This site asks a binder to cover scattered hydrophobic side chains on helices crowded with lysine and arginine, and to accommodate a C-terminal tail. The target is a YbaB/EbfC family nucleoid-associated protein from candidate-phyla bacteria, and the binder is an antibody Fv. Every structure and outcome here is computed, with no binding ever measured.

Target: MFEQLREVNKLRKQAAELKREMERITVEVVEGGVKIVMRGDQQVEKIEYDGEAREDLKRAFNKAVKESQKKVAQKLSGLVSGMKIPSI

Starting Fv: VH: EVQLLESGGGLVQPGGSLRLSCAASGFDVYIIGMAWVRQAPGKGLEWVSRIKADDGSTHYADSVKGRFTISRDNSKNTLYLQMNSLRAEDTAVYYCAGSSFDLLLLLLGLETDAFAHWGQGTLVTVSS VL: DIQMTQSPSSLSASVGDRVTITCRASQSIDDDLAWYQQKPGKAPKLLIYKADLLQTGVPSRFSGSGSGTEFSLTISGLQPDDFATYYCQQDYSNPLTFGQGTKVEIK

Computed backbone of the complex, before any changes:
């Protein structure tokens, strides 16, 4: 009846596994006096300015990423529904 | 369409046991998080237990830990709650609840454990 | 355990009113907060998840806000169908916990 639900379930498992692998990836960038350590899922683990940890900047960047993603979800939900992608 | 249907409630004496069932239709029970939520007469909602979708781990409220066991049978597409050593304070309507899956939300890292799907509830009365 | 405290416990309002219900967490739960509506004899219905995302099929007069420890549910232009009990719930950590509920009554 819903073979597309079986494919959605496979896709869900694959996406969840990919997301876990992305969380394990870490990159470090140094630009001027700023050091940023970021995970493959775009979460910032560390920001340092001139060698000092900046937890305030880390929290602000991660909050901005989340708010951006929420806006994208709101804008795209109508478009995705029109494409008839299954959800539960 | 997603549907959840609880059964197995009834009258039981303190110290007794009861097994609740939740038959799921419209989806496979293992692809979303499944949970039991209860509501004592005239009272608010209390989470009881859940099975997480991603790793299948089980979790319990302290009030039921060691007495209740959540499980699922994927071949029957059914969630269970085994309730042992029942007490008067376990008297409640027990709801089967399910989270959700949305591919867009997953890709954006916005998945939620909030309960999007609910059964109608089954009444458990523990009384002498 | 994370305690969720709702305010007020009840309120009376008229059709067309704007009402706001608040929910306070005993520790930060980021935006892992949901709002549910429940009518007598019925199962709860999810309204809002992730503090401010509207569940599919829920009227846009419902909105959520907040993060950390302070959250609110706002109903703009209250309708007869909105008289119910509302619960917040954190899904940040086990055990999952609900607020005590807020009953919204017609005046």
């Amino acid at each position: 009846m819903f073979e597309q639900l079986r494919e959605v379930n496979k896709l869900r498992k694959q996406a969840a596994e990919l997301k876990r692998e992305m969380e394990r990836i870490t990159v470090e960038v140094v630009e001027g006096g700023v050091k940023i350590v970021m995970r493959g899922d775009q979460q910032v683990e560390k920001i340092e300015y001139d060698g000092e940890a900046r937890e305030d900047l880390k929290r602000a960047f991660n909050k901005a990423v989340k708010e951006s993603q929420k806006k994208v979800a709101q804008k795209l939900s109508g478009l995705v529904s029109g494409m008839k992608i299954p959800s539960i | 369409e997603v549907q959840l249907l609880e059964s197995g409630g009834g009258l039981v004496q303190p110290g007794g046991s009861l097994r609740l069932s939740c038959a799921a239709s419209g989806f496979d029970v293992y692809i979303i998080g499944m949970a039991w939520v209860r509501q004592a007469p005239g009272k608010g909602l209390e989470w009881v237990s859940r099975i997480k979708a991603d790793d299948g781990s089980t979790h319990y409220a302290d009030s039921v830990k060691g007495r209740f066991t959540i499980s699922r049978d994927n071949s029957k597409n059914t969630l269970y709650l085994q309730m042992n050593s029942l007490r008067a304070e376990d008297t409640a309507v027990y709801y089967c609840a399910g989270s959700s899956f949305d591919l867009l939300l997953l890709l954006l890292g916005l998945e939620t454990d909030a309960f999007a799907h609910w059964g109608q509830g089954t009444l458990v009365t523990v009384s002498s | 355990d994370i305690q969720m405290t709702q305010s007020p416990s009840s309120l009376s309002a008229s059709v067309g009113d704007r009402v706001t219900i608040t929910c306070r967490a005993s520790q930060s739960i980021d935006d892992d907060l949901a709002w549910y509506q429940q009518k007598p004899g019925k199962a709860p219905k999810l309204l809002i998840y992730k503090a401010d995302l509207l569940q599919t099929g829920v009227p846009s007069r419902f909105s959520g806000s907040g993060s950390g420890t302070e959250f609110s549910l706002t109903i703009s232009g209250l309708q007869p169908d909105d008289f119910a009990t509302y619960y917040c719930q954190q899904d940040y950590s086990n055990p999952l916990t609900f607020g005590q509920g807020t009953k919204v009554e017609i005046k």

Numbering is sequential along each chain. H: and L: mark the heavy and light chains; unprefixed residues are the target's.

## Candidate 1

H:I31A shrinks a CDR-H1 residue that touches Asn9 and Ile88 and makes a backbone hydrogen bond to Arg12. The swap seems to help predicted binding and is kept. Alanine retains only the hydrogen bond, so the branched side chain may have been crowding this spot.

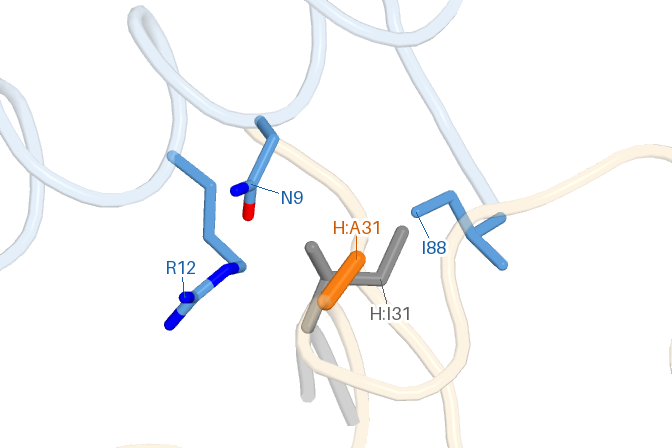
H:I31A near Asn9, Arg12 and Ile88, with the old side chain gray, the new one orange and target residues blue. The close-ups each come from a single predicted structure, whose polar contacts are dashed; the text goes by what most predictions agree on, which may be fewer bonds.

## Candidate 2

In H:L110F/H:E111H/L:D30E, the outgoing leucine lies against Gln69 and Lys70, the glutamate meets Lys19, and the aspartate grazes Lys66. This mutant is expected to bind far less avidly than the incumbent. No reliable complex emerges; added bulk or lost charge beside Lys19 could be responsible.

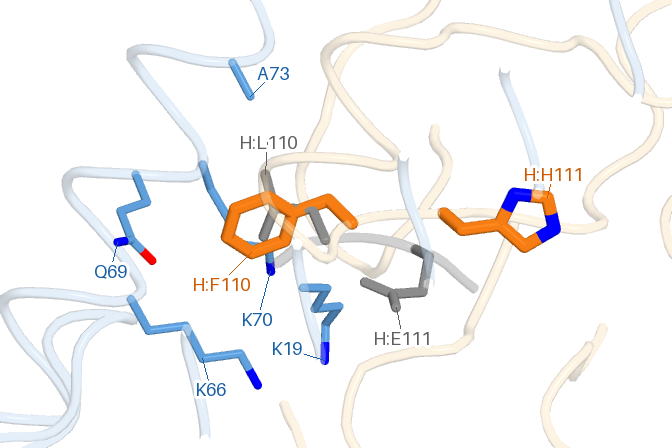
H:L110F/H:E111H with Lys19, Gln69 and Lys70.

## Candidate 3

L:D31S removes a CDR-L1 carboxylate that salt-bridges Lys66 and Lys70. The variant associates far less readily in the model, with no dependable placement. Neutral serine presumably cannot hold the paired lysines.

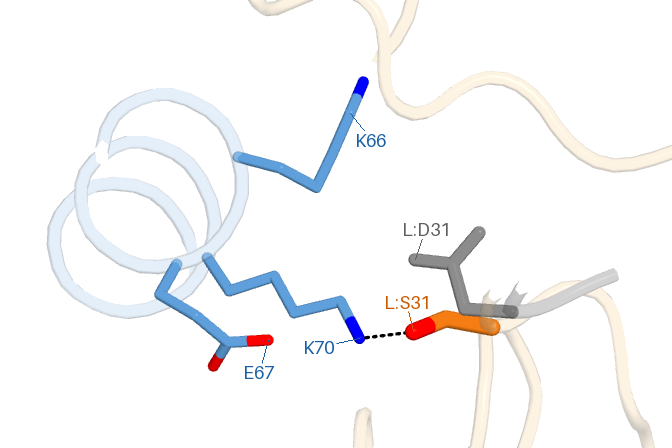
L:D31S beside Lys66 and Lys70.

## Candidate 4

H:Y30D replaces a tyrosine that only brushes Asn9 and Arg12. With this swap, the Fv is predicted to bind more strongly, and it becomes the incumbent. Both H:Asp30 and H:Asp28 now hydrogen-bond to Asn9, while H:Leu103 reaches Pro86. A small acid probably suits this polar, basic stretch better than an underused ring.

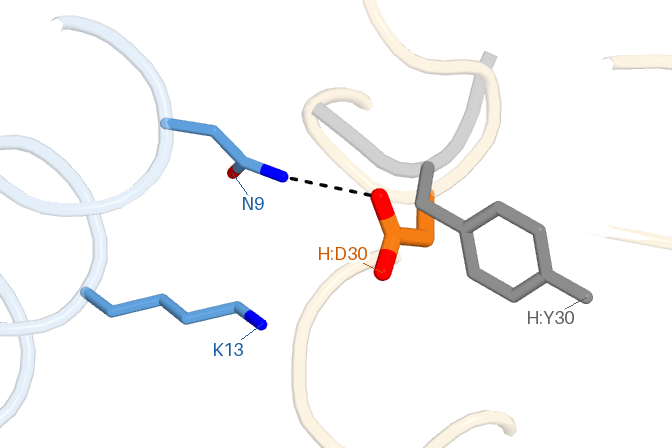
H:Y30D with Asn9 and Lys13.

## Candidate 5

H:A31I/H:D102N/L:N94S alters the alanine now touching Asn9 and Arg12, an aspartate against Ser87, and an asparagine without lasting contact. The combination seems to hurt modelled binding. H:Ile31 touches Asn9, but the hydrogen bonds to Arg12 and Asn9 disappear, and H:Asn102 scarcely reaches Ser87. Renewed crowding at H:31 would fit candidate 1, though it isn't isolated here.

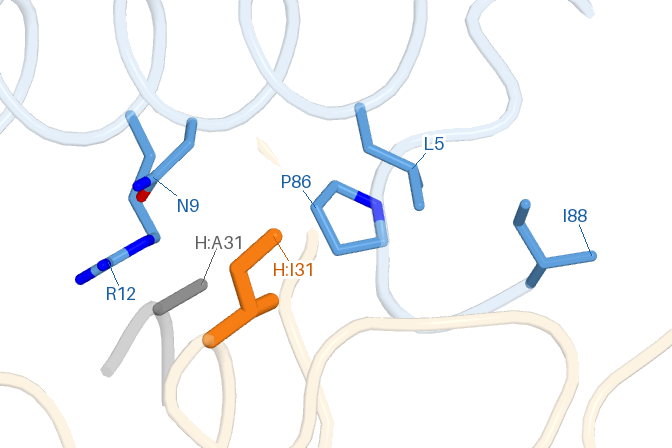
H:A31I near Asn9 and Arg12.

## Candidate 6

H:D30Y/H:S100T/H:F101V changes an Asn9 hydrogen-bonder, a serine skimming Ile88, and a CDR-H3 ring contacting Arg12 and Pro86 through Ile88. This mutant should bind much less avidly, by the prediction. Its position is uncertain, leaving any of the swaps suspect, including the reversal of candidate 4.

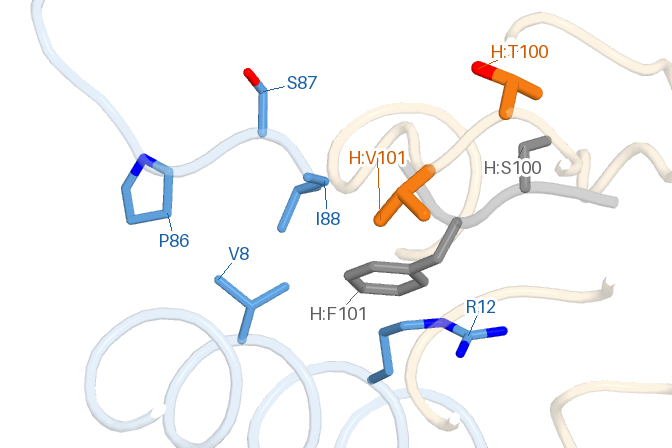
H:F101V/H:S100T with Arg12, Pro86, Ser87 and Ile88.

## Candidate 7

H:F27Y adds a hydroxyl to a ring resting on Ile88. The variant is computed to associate less readily than the incumbent. Tyrosine still meets Ile88, but H:Asp28 loses its hydrogen bond to Asn9; perhaps the hydroxyl nudges the loop.

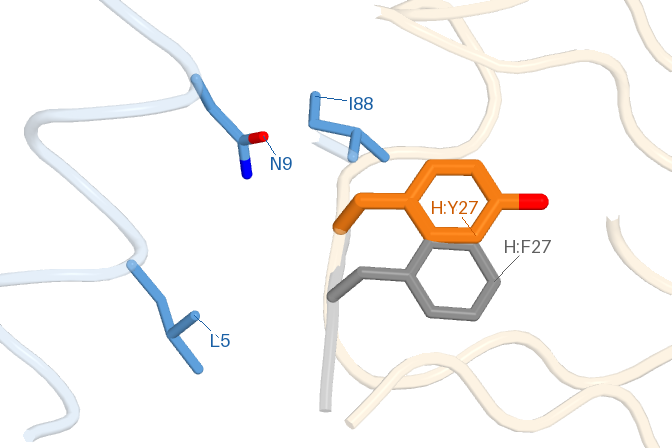
H:F27Y near Asn9 and Ile88.

## Candidate 8

H:H117F/L:K50Q/L:L53D replaces a histidine against Ile88, a lysine sharing a backbone hydrogen bond with Lys70, and a leucine covering Lys70 and Gln74. So edited, the Fv is expected to bind far more weakly. No trustworthy structure explains why, but making CDR-L2 more acidic evidently guarantees nothing.

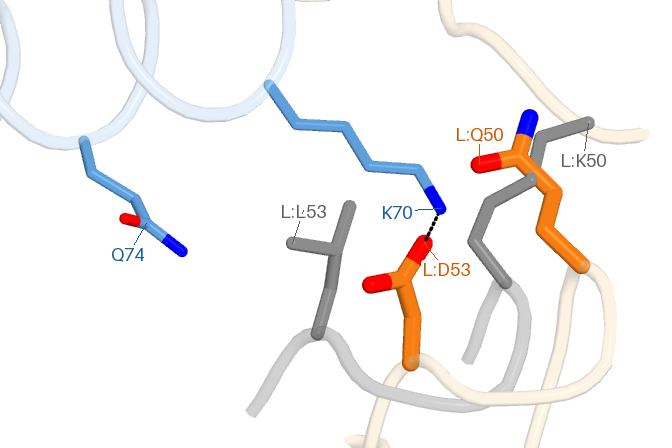
L:L53D/L:K50Q with Lys70 and Gln74.

## Candidate 9

H:L103W enlarges a leucine that sits on Pro86 and pairs with its backbone. The swap seems to hurt predicted binding. Tryptophan reaches Leu11, Ala15 and Ile85, but the backbone pairing goes, along with neighboring contacts to Pro86 and Ser87. The indole likely displaces the tail.

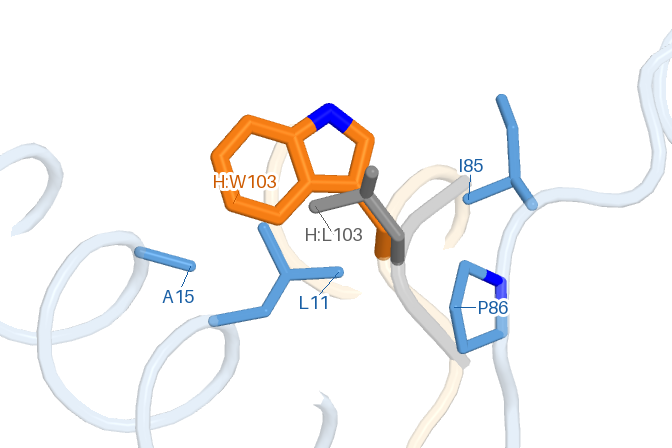
H:L103W among Leu11, Ala15, Ile85 and Pro86.

## Candidate 10

H:L104F/H:G109N changes a leucine touching Leu76 and a glycine with no regular partner. The mutant is predicted to bind more avidly, and both swaps stay. H:Phe104 covers Ala73 and Val80, H:Asn109 hydrogen-bonds to Lys19, and H:Leu103 shifts from Pro86 to Ile85. Either broader hydrophobic coverage or the new bond could explain the gain.

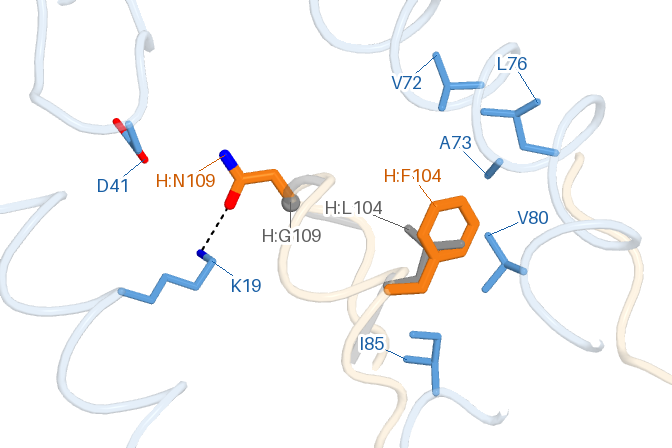
H:L104F/H:G109N with Lys19, Ala73, Leu76 and Val80.

## Candidate 11

H:F101V, now alone, removes the ring spanning Arg12 and the tail at a position that pairs with Ile88's backbone. The variant associates far less readily in the model. Valine keeps only Arg12, and the H:Asp30–Asn9 bond and H:Asp54–Arg20 salt bridge vanish. New contacts elsewhere don't compensate, suggesting that the ring holds tail and helix together.

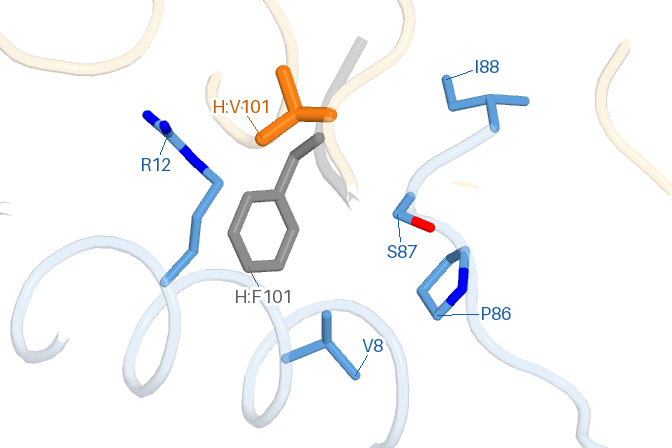
H:F101V with Arg12, Pro86, Ser87 and Ile88.

## Candidate 12

H:L106F/H:L110I/L:D52S changes leucines lying on Ala15 and Lys19 and on Gln69 and Lys70, plus an aspartate that salt-bridges Lys70 but sits near Glu67. With these swaps, binding is expected to strengthen, and all carry forward. H:Phe106 adds Ala16, while H:Ile110 makes only glancing contact. L:Ser52 hydrogen-bonds to Lys70 and, through backbone, Gln74. Wider packing and relief of repulsion from Glu67 are both plausible contributors.

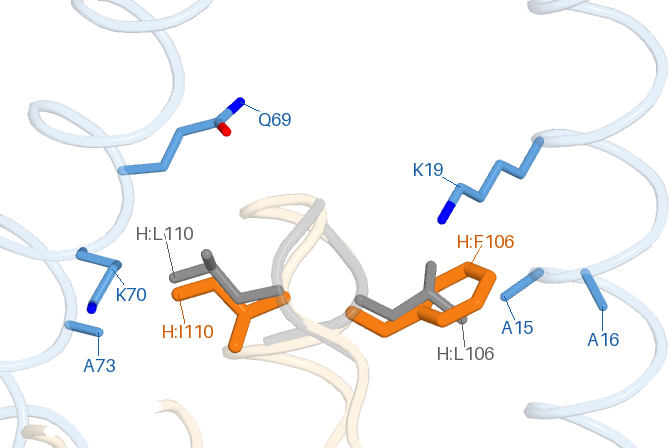
H:L106F/H:L110I with Ala15, Ala16, Lys19, Gln69 and Lys70.

## Candidate 13

H:F27W/H:F106L/L:L53Y alters the ring on Ile88, the ring over Ala15, Ala16 and Lys19, and the leucine against Lys70, Ala73 and Gln74. The set seems to hurt computed binding severely. With no credible docking, I can't separate possible crowding from the loss of H:Phe106.

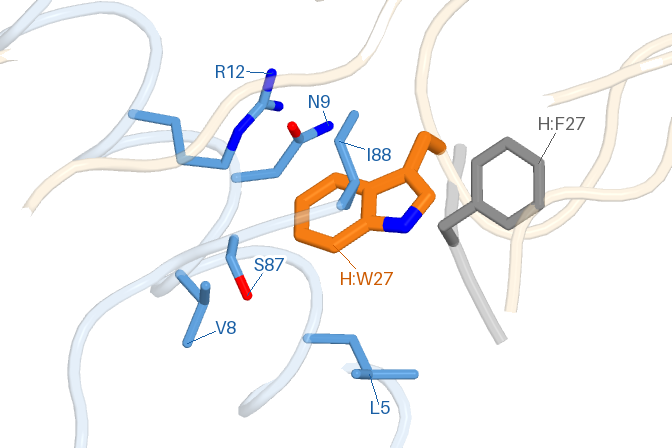
H:F27W near Leu5, Val8, Asn9 and Ile88.

## Candidate 14

H:A53T/H:D102N/L:L96Y replaces a CDR-H2 alanine grazing Arg12, the aspartate on Ser87, and a leucine with no consistent target contact. This mutant is predicted to bind more avidly and takes over as incumbent. H:Thr53 settles against Arg12, H:Asn102 keeps Ser87, and L:Tyr96 stays uninvolved. The Arg12 packing may help; H:D102N also appeared in candidate 5, so its own effect is unresolved.

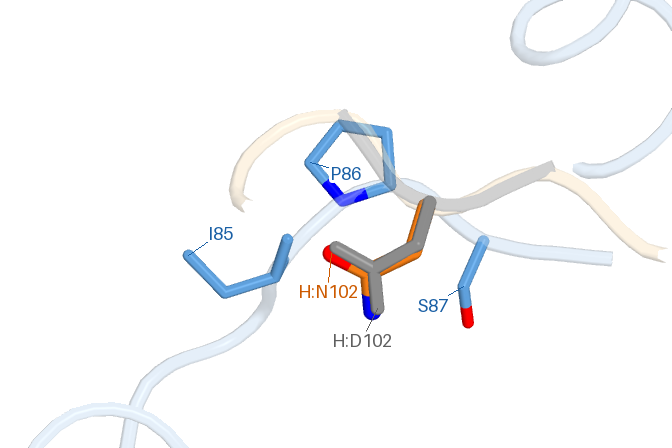
H:D102N beside Pro86 and Ser87.

## Candidate 15

H:G33N/H:L107F enlarges two residues lacking persistent target contacts. The variant is modelled to associate about as readily as the incumbent, which stays. H:Asn33 finds no partner and H:Phe107 just brushes Ala15 and Leu18. A new H:Thr53–Arg12 hydrogen bond may be offset by losing the L:Asp31–Lys66 salt bridge.

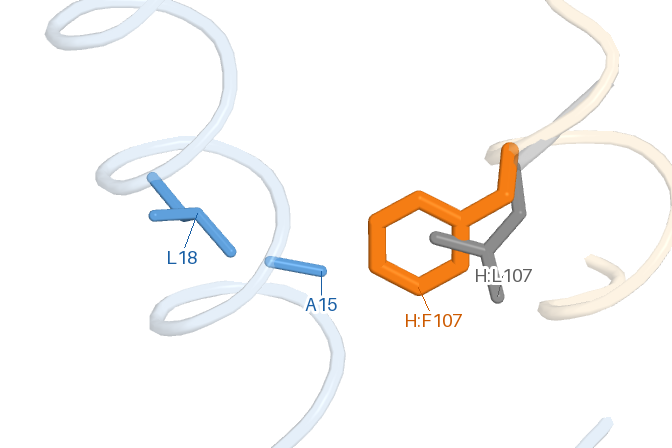
H:L107F near Ala15 and Leu18.

## What the target wants

Candidate 14 is the best overall, with a confidently modelled interface and far better predicted binding than the start.

Final Fv: VH: EVQLLESGGGLVQPGGSLRLSCAASGFDVDAIGMAWVRQAPGKGLEWVSRIKTDDGSTHYADSVKGRFTISRDNSKNTLYLQMNSLRAEDTAVYYCAGSSFNLFLFLLNIETDAFAHWGQGTLVTVSS VL: DIQMTQSPSSLSASVGDRVTITCRASQSIDDDLAWYQQKPGKAPKLLIYKASLLQTGVPSRFSGSGSGTEFSLTISGLQPDDFATYYCQQDYSNPYTFGQGTKVEIK

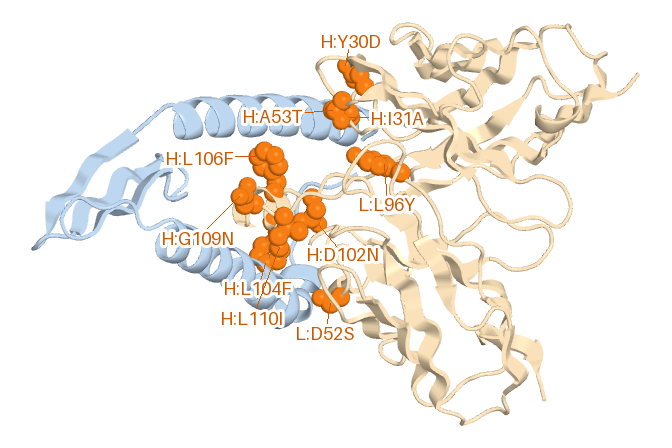
The final complex, target pale blue and binder pale orange, with side chains changed from the start as orange spheres.

The predictions favor a hydrophobic CDR-H3 with polar anchors around it. The clearest requirements are phenylalanine at H:101, between Val8, Arg12 and Ile88, and an acid at L:31 for Lys66 and Lys70. CDR-H1 does best with phenylalanine at H:27, alanine at H:31, and aspartate at H:30 facing Asn9 and Lys13. Leucine at H:103 preserves backbone pairing with Pro86.

Support is less direct, because the swaps came in groups, for phenylalanines at H:104 and H:106 over the helices' nonpolar patches, and for neutral polar residues at H:53, H:109 and L:52.

Avoid shrinking H:101, neutralizing L:31, or adding bulk at H:27, H:31 or H:103. In these models, new contacts do not pay when they cost the grip on the tail.